Designing a nanobody against a cupin type-2 domain-containing protein

The surface this nanobody covers on its target, a cupin type-2 domain-containing protein, is made of beta strands and neighbouring loops. It mixes aromatic and aliphatic side chains with polar and charged ones.

Target sequence: MLMQLNGVGVANVTFEPACRNNWHIHYGEKGGGQILLVTGGRGWYQEWGKEAQVLHAGDVVAIPVGVKHWHGAAKDSWFAHIAIEVPGENTSNEWLEPVSEEEYKKLK

Starting nanobody sequence: DVQLVESGGGLVQPGGSLRLSCAASGFTIGSRATGWFRQAPGKEREFIGSITSRIGLAFYAVSEKGRFTISRDNSKNTLYLQMNSLRPEDTAVYYCAAPRDTGPTNVKYYWGQGTLVTVSS

Modelled complex:
Amino acid sequence: MLMQLNGVGVANVTFEPACRNNWHIHYGEKGGGQILLVTGGRGWYQEWGKEAQVLHAGDVVAIPVGVKHWHGAAKDSWFAHIAIEVPGENTSNEWLEPVSEEEYKKLK
Amino acid sequence: DVQLVESGGGLVQPGGSLRLSCAASGFTIGSRATGWFRQAPGKEREFIGSITSRIGLAFYAVSEKGRFTISRDNSKNTLYLQMNSLRPEDTAVYYCAAPRDTGPTNVKYYWGQGTLVTVSS
């Protein structure tokens, strides 16, 4: 659910088990990107070319502009977070391919 | 109407190289993220790599281990896949793809017809 105040977008997001978003990139200048504040469950955050990082309530992830990444629930747990859209100029998102099922199922 | 036509497939010996082409029409090749997939017999279509729309960054599946290079030529409205050090397990139909409709959890692509690459030992 998205709320906006003075250019700051905030959403409360919940993923069902095994649900996750596609690989994507946040673009922007003089700011931009996204902050995740994990509120419950267990999930994953992964940048392209790096190991996936497990997430639990209380964790905070700062997602810089230009970084190809995904996040979502673990296969056996729901996952919830607040998403904060960092203000910037010429911000946009580019949604890319789905996360490989073969690679996803290797995550514990 | 968007159309993608692959060419350049064929028979090659292990260790060899091939360059695949994907001619695009109905959109400008640099206006969308575009990429390559392949499908071996009896398997699901597999992502190989893509090049992003805005800044032209290429991202490759880890399994390719630096053997493949994606490029584009805006003057010919064409996407390329350079494949080196080919192995028998690279045998597949290779498809280029451009997004028609994408979002956080969904993606629809325009697909070409595919071009067959056979690597025989």
């Amino acid at each position: 659910m998205l709320m906006q105040l003075n250019g700051v977008g905030v959403a409360n997001v919940t993923f069902e088990p095994a649900c996750r978003n596609n690989w994507h990139i946040h673009y922007g200048e003089k700011g931009g990107g996204q902050i995740l504040l994990v509120t419950g469950g267990r999930g994953w955050y992964q940048e392209w070319g790096k190991e996936a990082q497990v997430l639990h309530a209380g964790d905070v992830v700062a997602i810089p502009v230009g970084v190809k990444h995904w996040h979502g629930a673990a296969k056996d747990s729901w996952f919830a977070h607040i998403a904060i859209e960092v203000p910037g100029e010429n911000t946009s998102n580019e949604w890319l391919e789905p996360v490989s099922e073969e690679e996803y199922k290797k995550l514990k | 109407d968007v159309q993608l036509v692959e060419s350049g497939g064929g028979l090659v010996q292990p260790g060899g190289s091939l360059r695949l082409s994907c001619a695009a029409s109905g959109f400008t090749i640099g206006s969308r993220a575009t990429g390559w997939f392949r499908q071996a017999p009896g398997k699901e279509r597999e992502f190989i790599g893509s090049i992003t729309s805005r800044i032209g960054l290429a991202f490759y599946a880890v399994s390719e281990k630096g053997r493949f290079t994606i490029s584009r030529d805006n003057s010919k409205n064409t996407l390329y896949l350079q494949m080196n050090s080919l192995r028998p397990e690279d045998t597949a139909v290779y498809y280029c793809a451009a997004p028609r409709d994408t979002g956080p959890t969904n993606v629809k692509y325009y697909w070409g017809q595919g071009t067959l690459v056979t690597v025989s030992s």

Every structure and outcome here comes from computational prediction, not measurement. Residues are numbered sequentially along each chain, without an antibody numbering scheme. All replacements are in the binder, and each variant is built from and compared with the best design so far, called the reference. The first reference is the starting nanobody, which cannot be placed reliably on the target.

1. Problem: What follows from T to I at position 52 in CDR2, together with P to K at position 104 in CDR3? Solution: The pair is predicted to impair binding. One replacement removes a hydroxyl and the other trades a rigid ring for a flexible, positive side chain. Neither design has a dependable pose, so contacts cannot explain the loss.

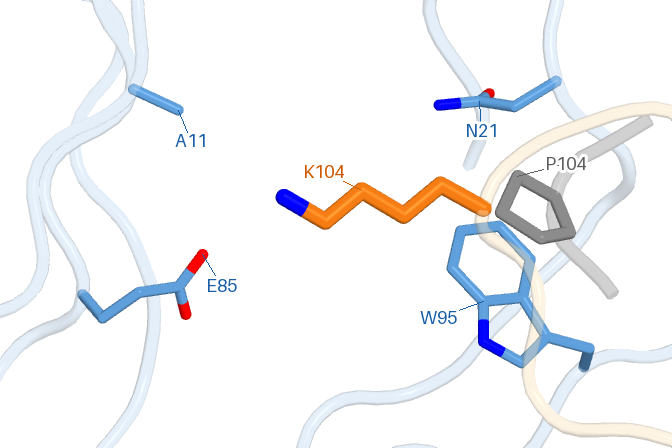
P to K at position 104 near target A11, N21, E85 and W95, with the old side chain gray, the new one orange and target residues blue. Here and below, any dashes link polar atoms that lie close in one sampled model; only those that persist from model to model count as bonds in the text.

2. Problem: How does CDR2 respond to S to E at position 53 with F to L at position 59? Solution: Predicted binding is impaired. The variant gains a negative charge and loses an aromatic ring, but its placement remains uncertain and either change could be responsible.

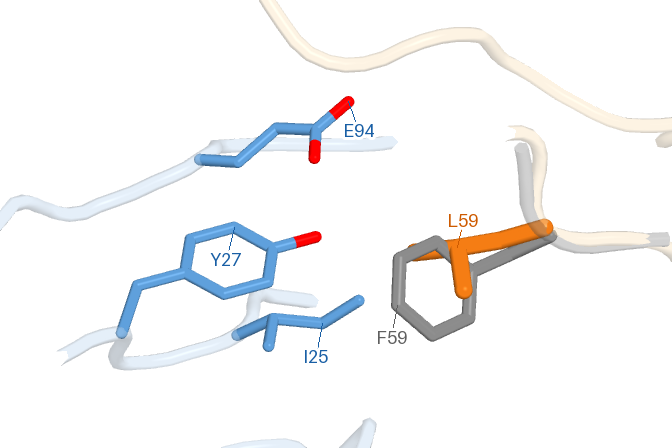
F to L at position 59 with target I25, Y27 and E94, the old binder laid onto the new pose.

3. Problem: What does T to W at position 52 do alone? Solution: It is expected to impair binding. Tryptophan may be too bulky for a site that held threonine, though there is no trustworthy pose to confirm this.

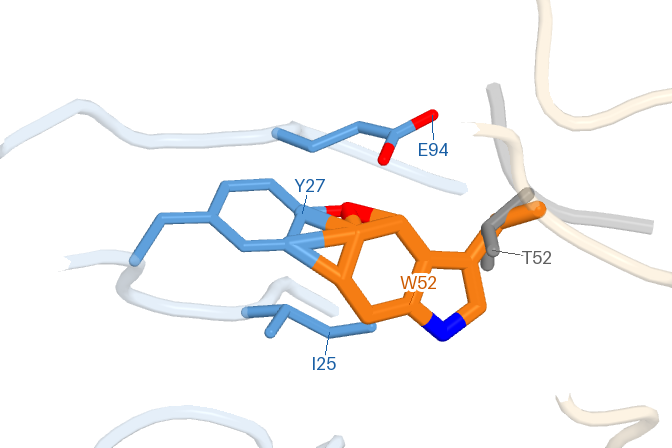
T to W at position 52, with target I25, Y27 and E94.

4. Problem: What about N to R at position 106 in CDR3? Solution: Predicted binding is essentially unchanged. Exchanging a short amide for a long, positive side chain leaves the binder's placement unresolved, and N106 stays.

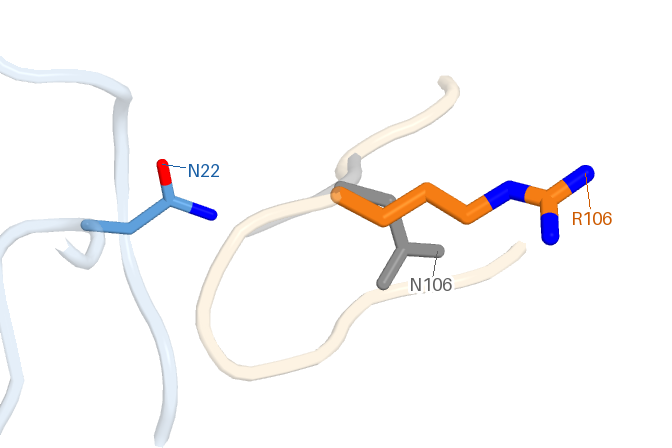
N to R at position 106, with target N22.

5. Problem: How does P to F at position 104 fare? Solution: This replacement is predicted to impair binding. Proline restricts the backbone and may help shape CDR3, but neither design is placed well enough to test that idea.

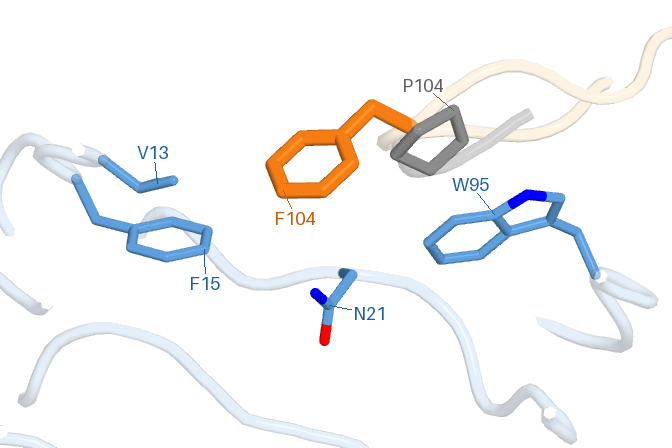
P to F at position 104, with target V13, F15, N21 and W95.

6. Problem: What comes of A to S at position 33 in CDR1 plus S to T at position 50 in CDR2? Solution: Computed binding stays about level. This variant can be placed, with binder S33 grazing target E94 and L96, and binder T50 grazing target K68 and E97. Such light contacts apparently add little, and the starting design remains the reference.

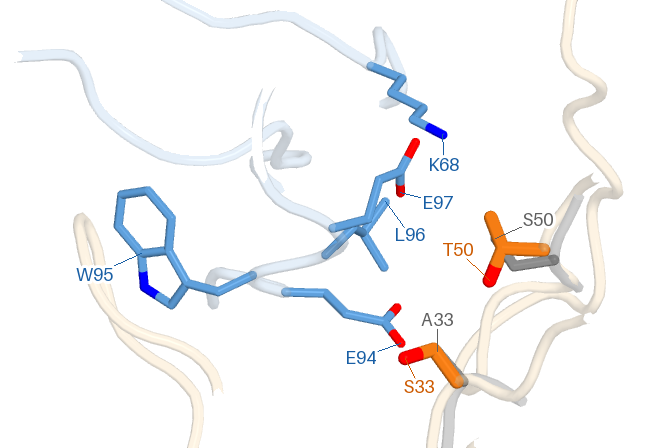
A to S at position 33 and S to T at position 50, with target K68, E94, W95, L96 and E97.

7. Problem: What is the effect of I to E at position 55 in CDR2? Solution: Little change in binding is predicted. The glutamate rests against target Y27, whereas the isoleucine had no reliable placement. The contact brings no evident advantage, and the replacement is dropped.

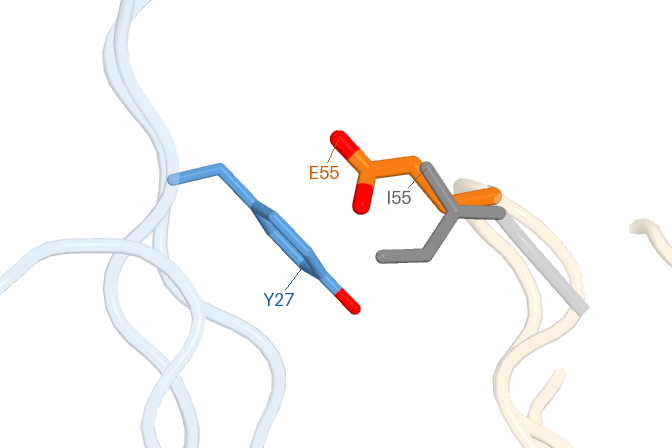
I to E at position 55, with target Y27.

8. Problem: What happens with P to I at position 99 in CDR3? Solution: It is predicted to improve binding greatly. Where the reference had no settled pose, binder I99 now lies against target L96. Two branched hydrocarbon side chains can shield each other from water, and losing proline may also let the loop adopt a better shape. This variant becomes the reference.

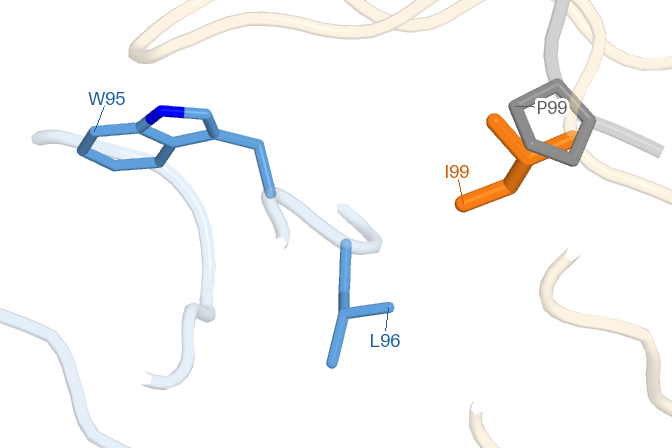
P to I at position 99, with target W95 and L96.

9. Problem: How does F to W at position 59 compare? Solution: Modelled binding is severely impaired. Binder F59 nestles among target I25, W48 and K68, but with tryptophan the binder can no longer be placed reliably. The larger ring probably does not fit that space.

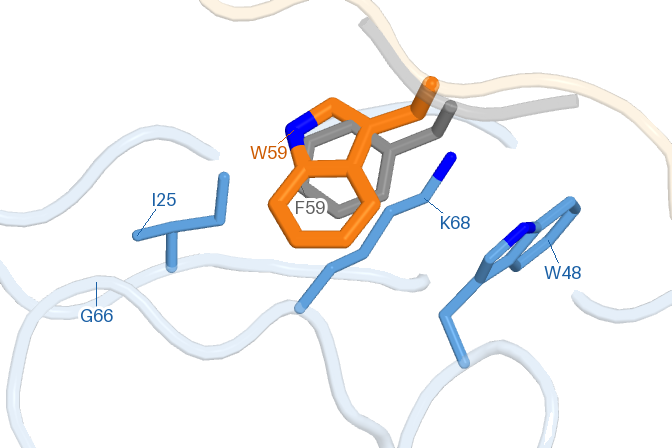
F to W at position 59, with target I25, W48, G66 and K68.

10. Problem: What results from L to E at position 57 in CDR2 and T to V at position 102 in CDR3? Solution: Predicted binding hardly moves. Binder L57 only brushed target G66, and glutamate there finds no lasting partner. Valine keeps threonine's contact with target W95 but loses its hydrogen bond to the backbone of target L96. Both lost contacts seem dispensable, unless opposing effects cancel, and the reference stands.

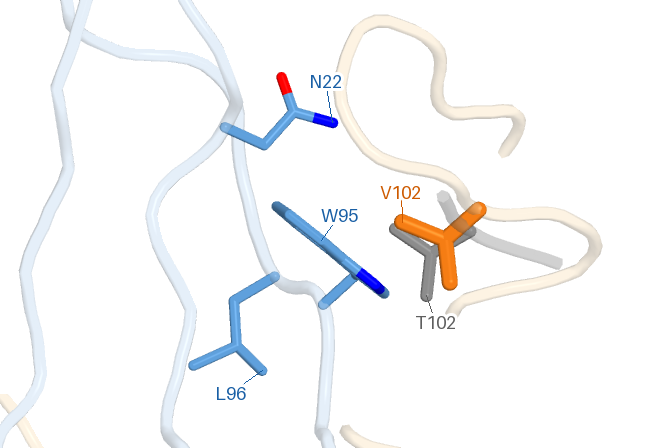
T to V at position 102, with target N22, W95 and L96.

11. Problem: What about A to E at position 33 with V to M at position 107 in CDR3? Solution: Together they are predicted to impair binding sharply. Binder A33 lay lightly against target E94 and L96, and binder V107 leaned on target P98, while the variant has no dependable pose. Glutamate may be repelled by target E94, or methionine may fit poorly, but the effects cannot be separated.

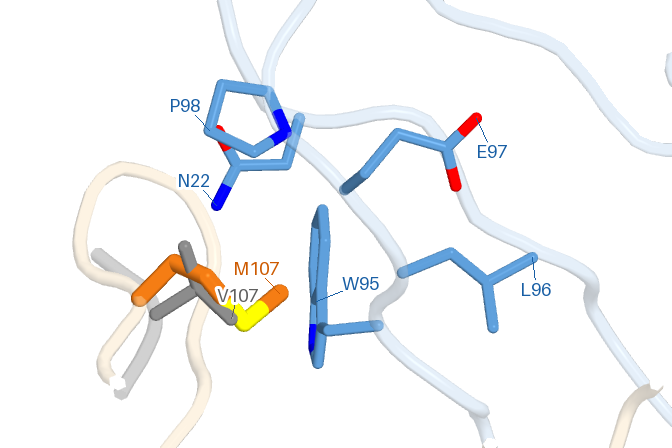
V to M at position 107, with target N22, W95, L96, E97 and P98.

12. Problem: What does T to A at position 102 do? Solution: It is predicted to improve binding. Alanine still meets target W95, although the hydrogen bond to the backbone of target L96 is gone. Valine also lost that bond, without a gain in its paired variant, so smallness may be what suits this spot beside the ring. The new reference carries I99 and A102.

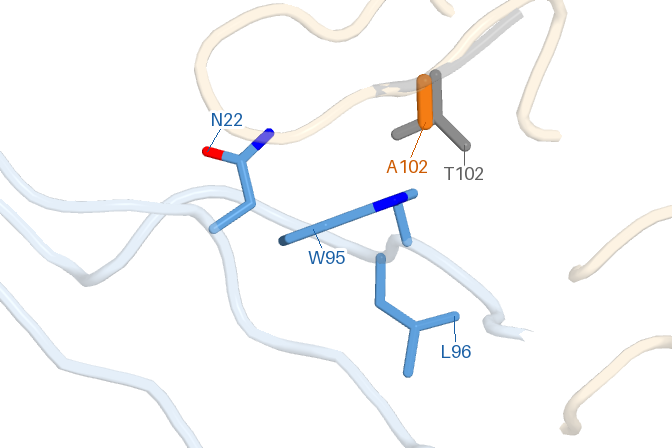
T to A at position 102, with target N22, W95 and L96.

13. Problem: How does F to M at position 59 fare? Solution: A large impairment of binding is predicted. Methionine retains contact with target W48 and K68 but loses target I25. A flexible chain apparently cannot fill this site as the flat phenyl ring does.

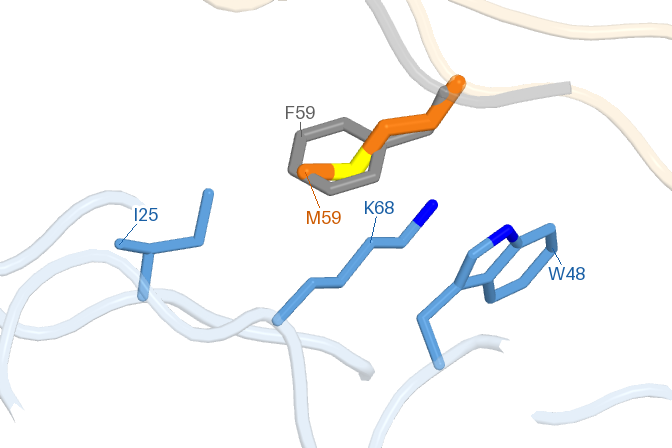
F to M at position 59, with target I25, W48 and K68.

14. Problem: What follows from S to E at position 50 with S to N at position 53? Solution: Binding is expected to stay much the same. Binder S50 only skimmed target K68, whereas glutamate forms a salt bridge with it and contacts target L96. It also approaches the negative target E97, which may offset the gain. At binder position 53, the backbone hydrogen bond to target E94 survives, while the side-chain bond gives way to simple packing. Neither replacement is kept.

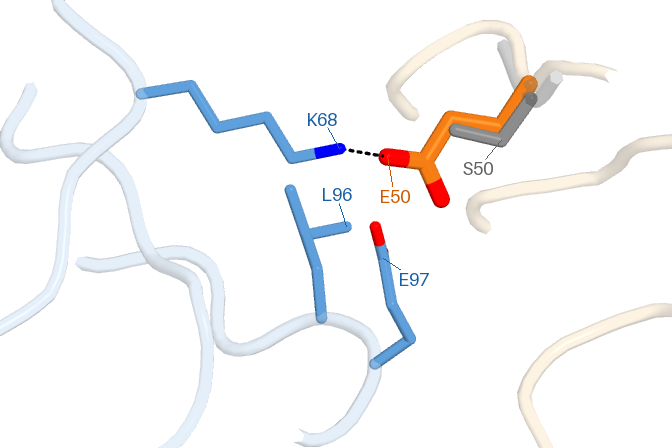
S to E at position 50, with target K68, L96 and E97.

15. Problem: What does A to S at position 33 do by itself? Solution: It leaves predicted binding about where it was. Serine, like alanine, makes only glancing contact with target E94 and L96. The added hydroxyl seems tolerated but unused, and the reference keeps alanine.

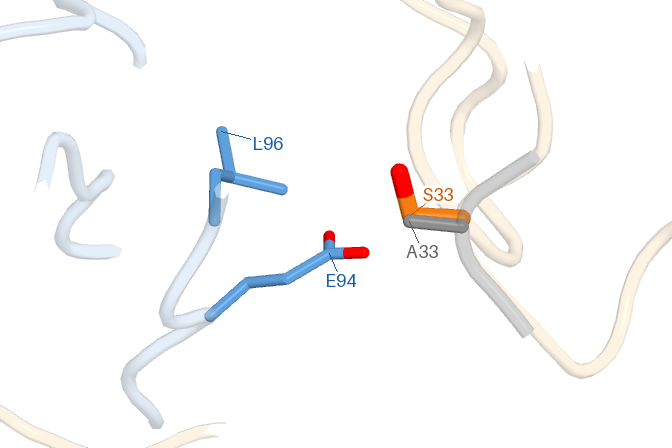
A to S at position 33, with target E94 and L96.

16. Problem: What comes of T to S at position 52 and F to R at position 59? Solution: The pair is predicted to impair binding heavily. Serine keeps threonine's faint contacts with target I25, Y27 and E94 but not L96. Arginine meets target W48 and K68 but misses I25. Target W48 also loses its contact with binder F47 and its hydrogen bond to the backbone of binder Y60. The other results at position 59 make the missing ring a likely cause, though serine may contribute.

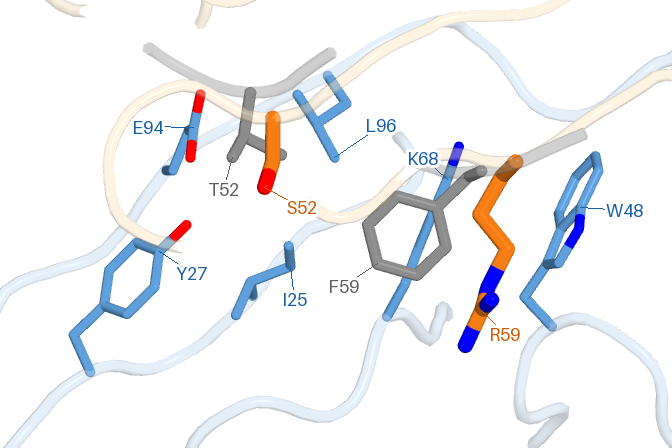
T to S at position 52 and F to R at position 59, with target I25, Y27, W48, K68, E94 and L96.

17. Problem: What happens with I to G at position 55 and T to W at position 105 in CDR3? Solution: Predicted binding improves. Binder T105 merely brushed target R20 and N22, whereas tryptophan spreads across target F15, C19, R20 and N21. Binder position 55 has no stable contact before or after, yet the backbone of neighbouring R54 gains hydrogen bonds to target Y27 and E94, while binder S53 loses its side-chain bond to target E94. The broad ring, a more flexible CDR2, or both could explain the gain. Both replacements join the reference.

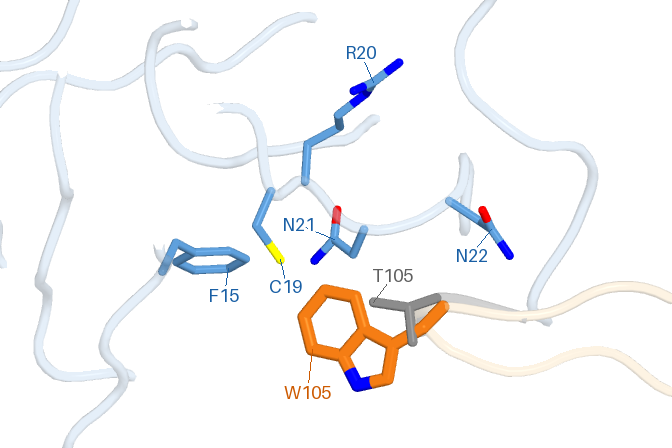
T to W at position 105, with target F15, C19, R20, N21 and N22.

18. Problem: How does A to K at position 33 compare? Solution: It is predicted to impair binding strongly. In place of alanine's light contacts with target E94 and L96, lysine presses on L96 and forms a salt bridge with target E97. Binder S53 also regains its bond to target E94. These contacts do not explain the loss, though a long, charged side chain may be costly to bury here.

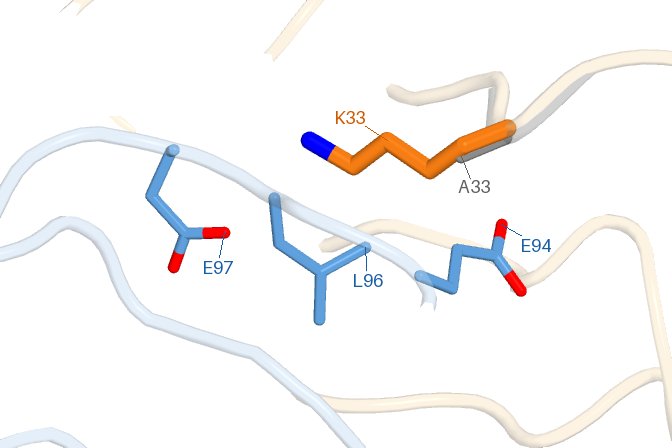
A to K at position 33, with target E94, L96 and E97.

19. Problem: What is the effect of T to Y at position 52? Solution: Computed binding is greatly impaired. Threonine lightly touched target I25, Y27, E94 and L96, while tyrosine sits against target I25, K68 and L96 and hydrogen bonds to K68. Binder S53 regains its side-chain bond to target E94, but binder R54 loses its backbone bond to that residue. The ring may push CDR2 out of position, consistent with the earlier tryptophan result.

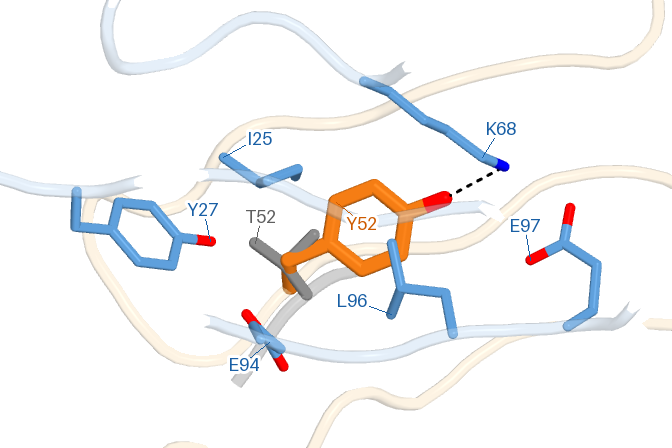
T to Y at position 52, with target I25, Y27, K68, E94, L96 and E97.

The best design is variant 17, which combines I to G at position 55, P to I at position 99, T to A at position 102 and T to W at position 105. Its interface is modelled with confidence, and it is predicted to bind far better than the starting nanobody.

Final sequence: DVQLVESGGGLVQPGGSLRLSCAASGFTIGSRATGWFRQAPGKEREFIGSITSRGGLAFYAVSEKGRFTISRDNSKNTLYLQMNSLRPEDTAVYYCAAIRDAGPWNVKYYWGQGTLVTVSS

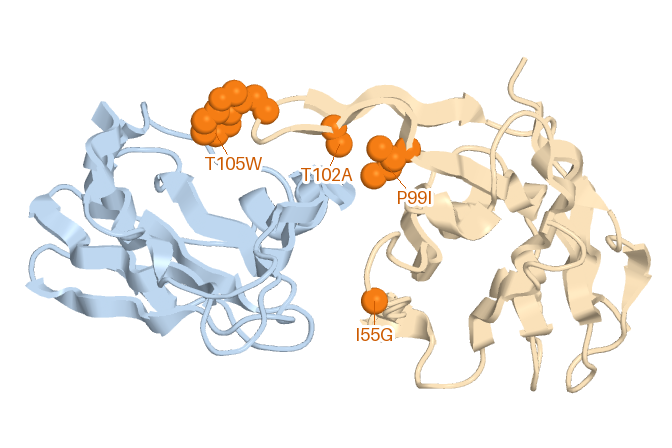
The whole final complex, with the target pale blue, the binder pale orange and the side chains that differ from the start as orange spheres.

The predictions favor a CDR3 that lays nonpolar side chains along the target stretch from W95 to P98. Binder I99, the source of the largest gain, meets target L96, the small A102 and P104 meet target W95, and V107 meets target P98. The backbone of binder G103, P104 and N106 hydrogen bonds to target N22. A broad ring at binder position 105 covers the patch around target F15 and R20, although its benefit is seen only together with glycine at position 55.

In and around CDR2, the predictions favor phenylalanine at binder position 59, spanning target I25, W48 and K68, with framework F47 and Y60 also engaging target W48. The backbone of binder S53 and R54 holds target E94, and R54 also bonds to target Y27, N90 and S92. The changes to avoid are bulky rings at binder position 52, long charged side chains at position 33, and loss of F59 or P104. At positions 33 and 52, a small residue making light contact is predicted to serve better than a large one, even when the large one adds a salt bridge or hydrogen bond.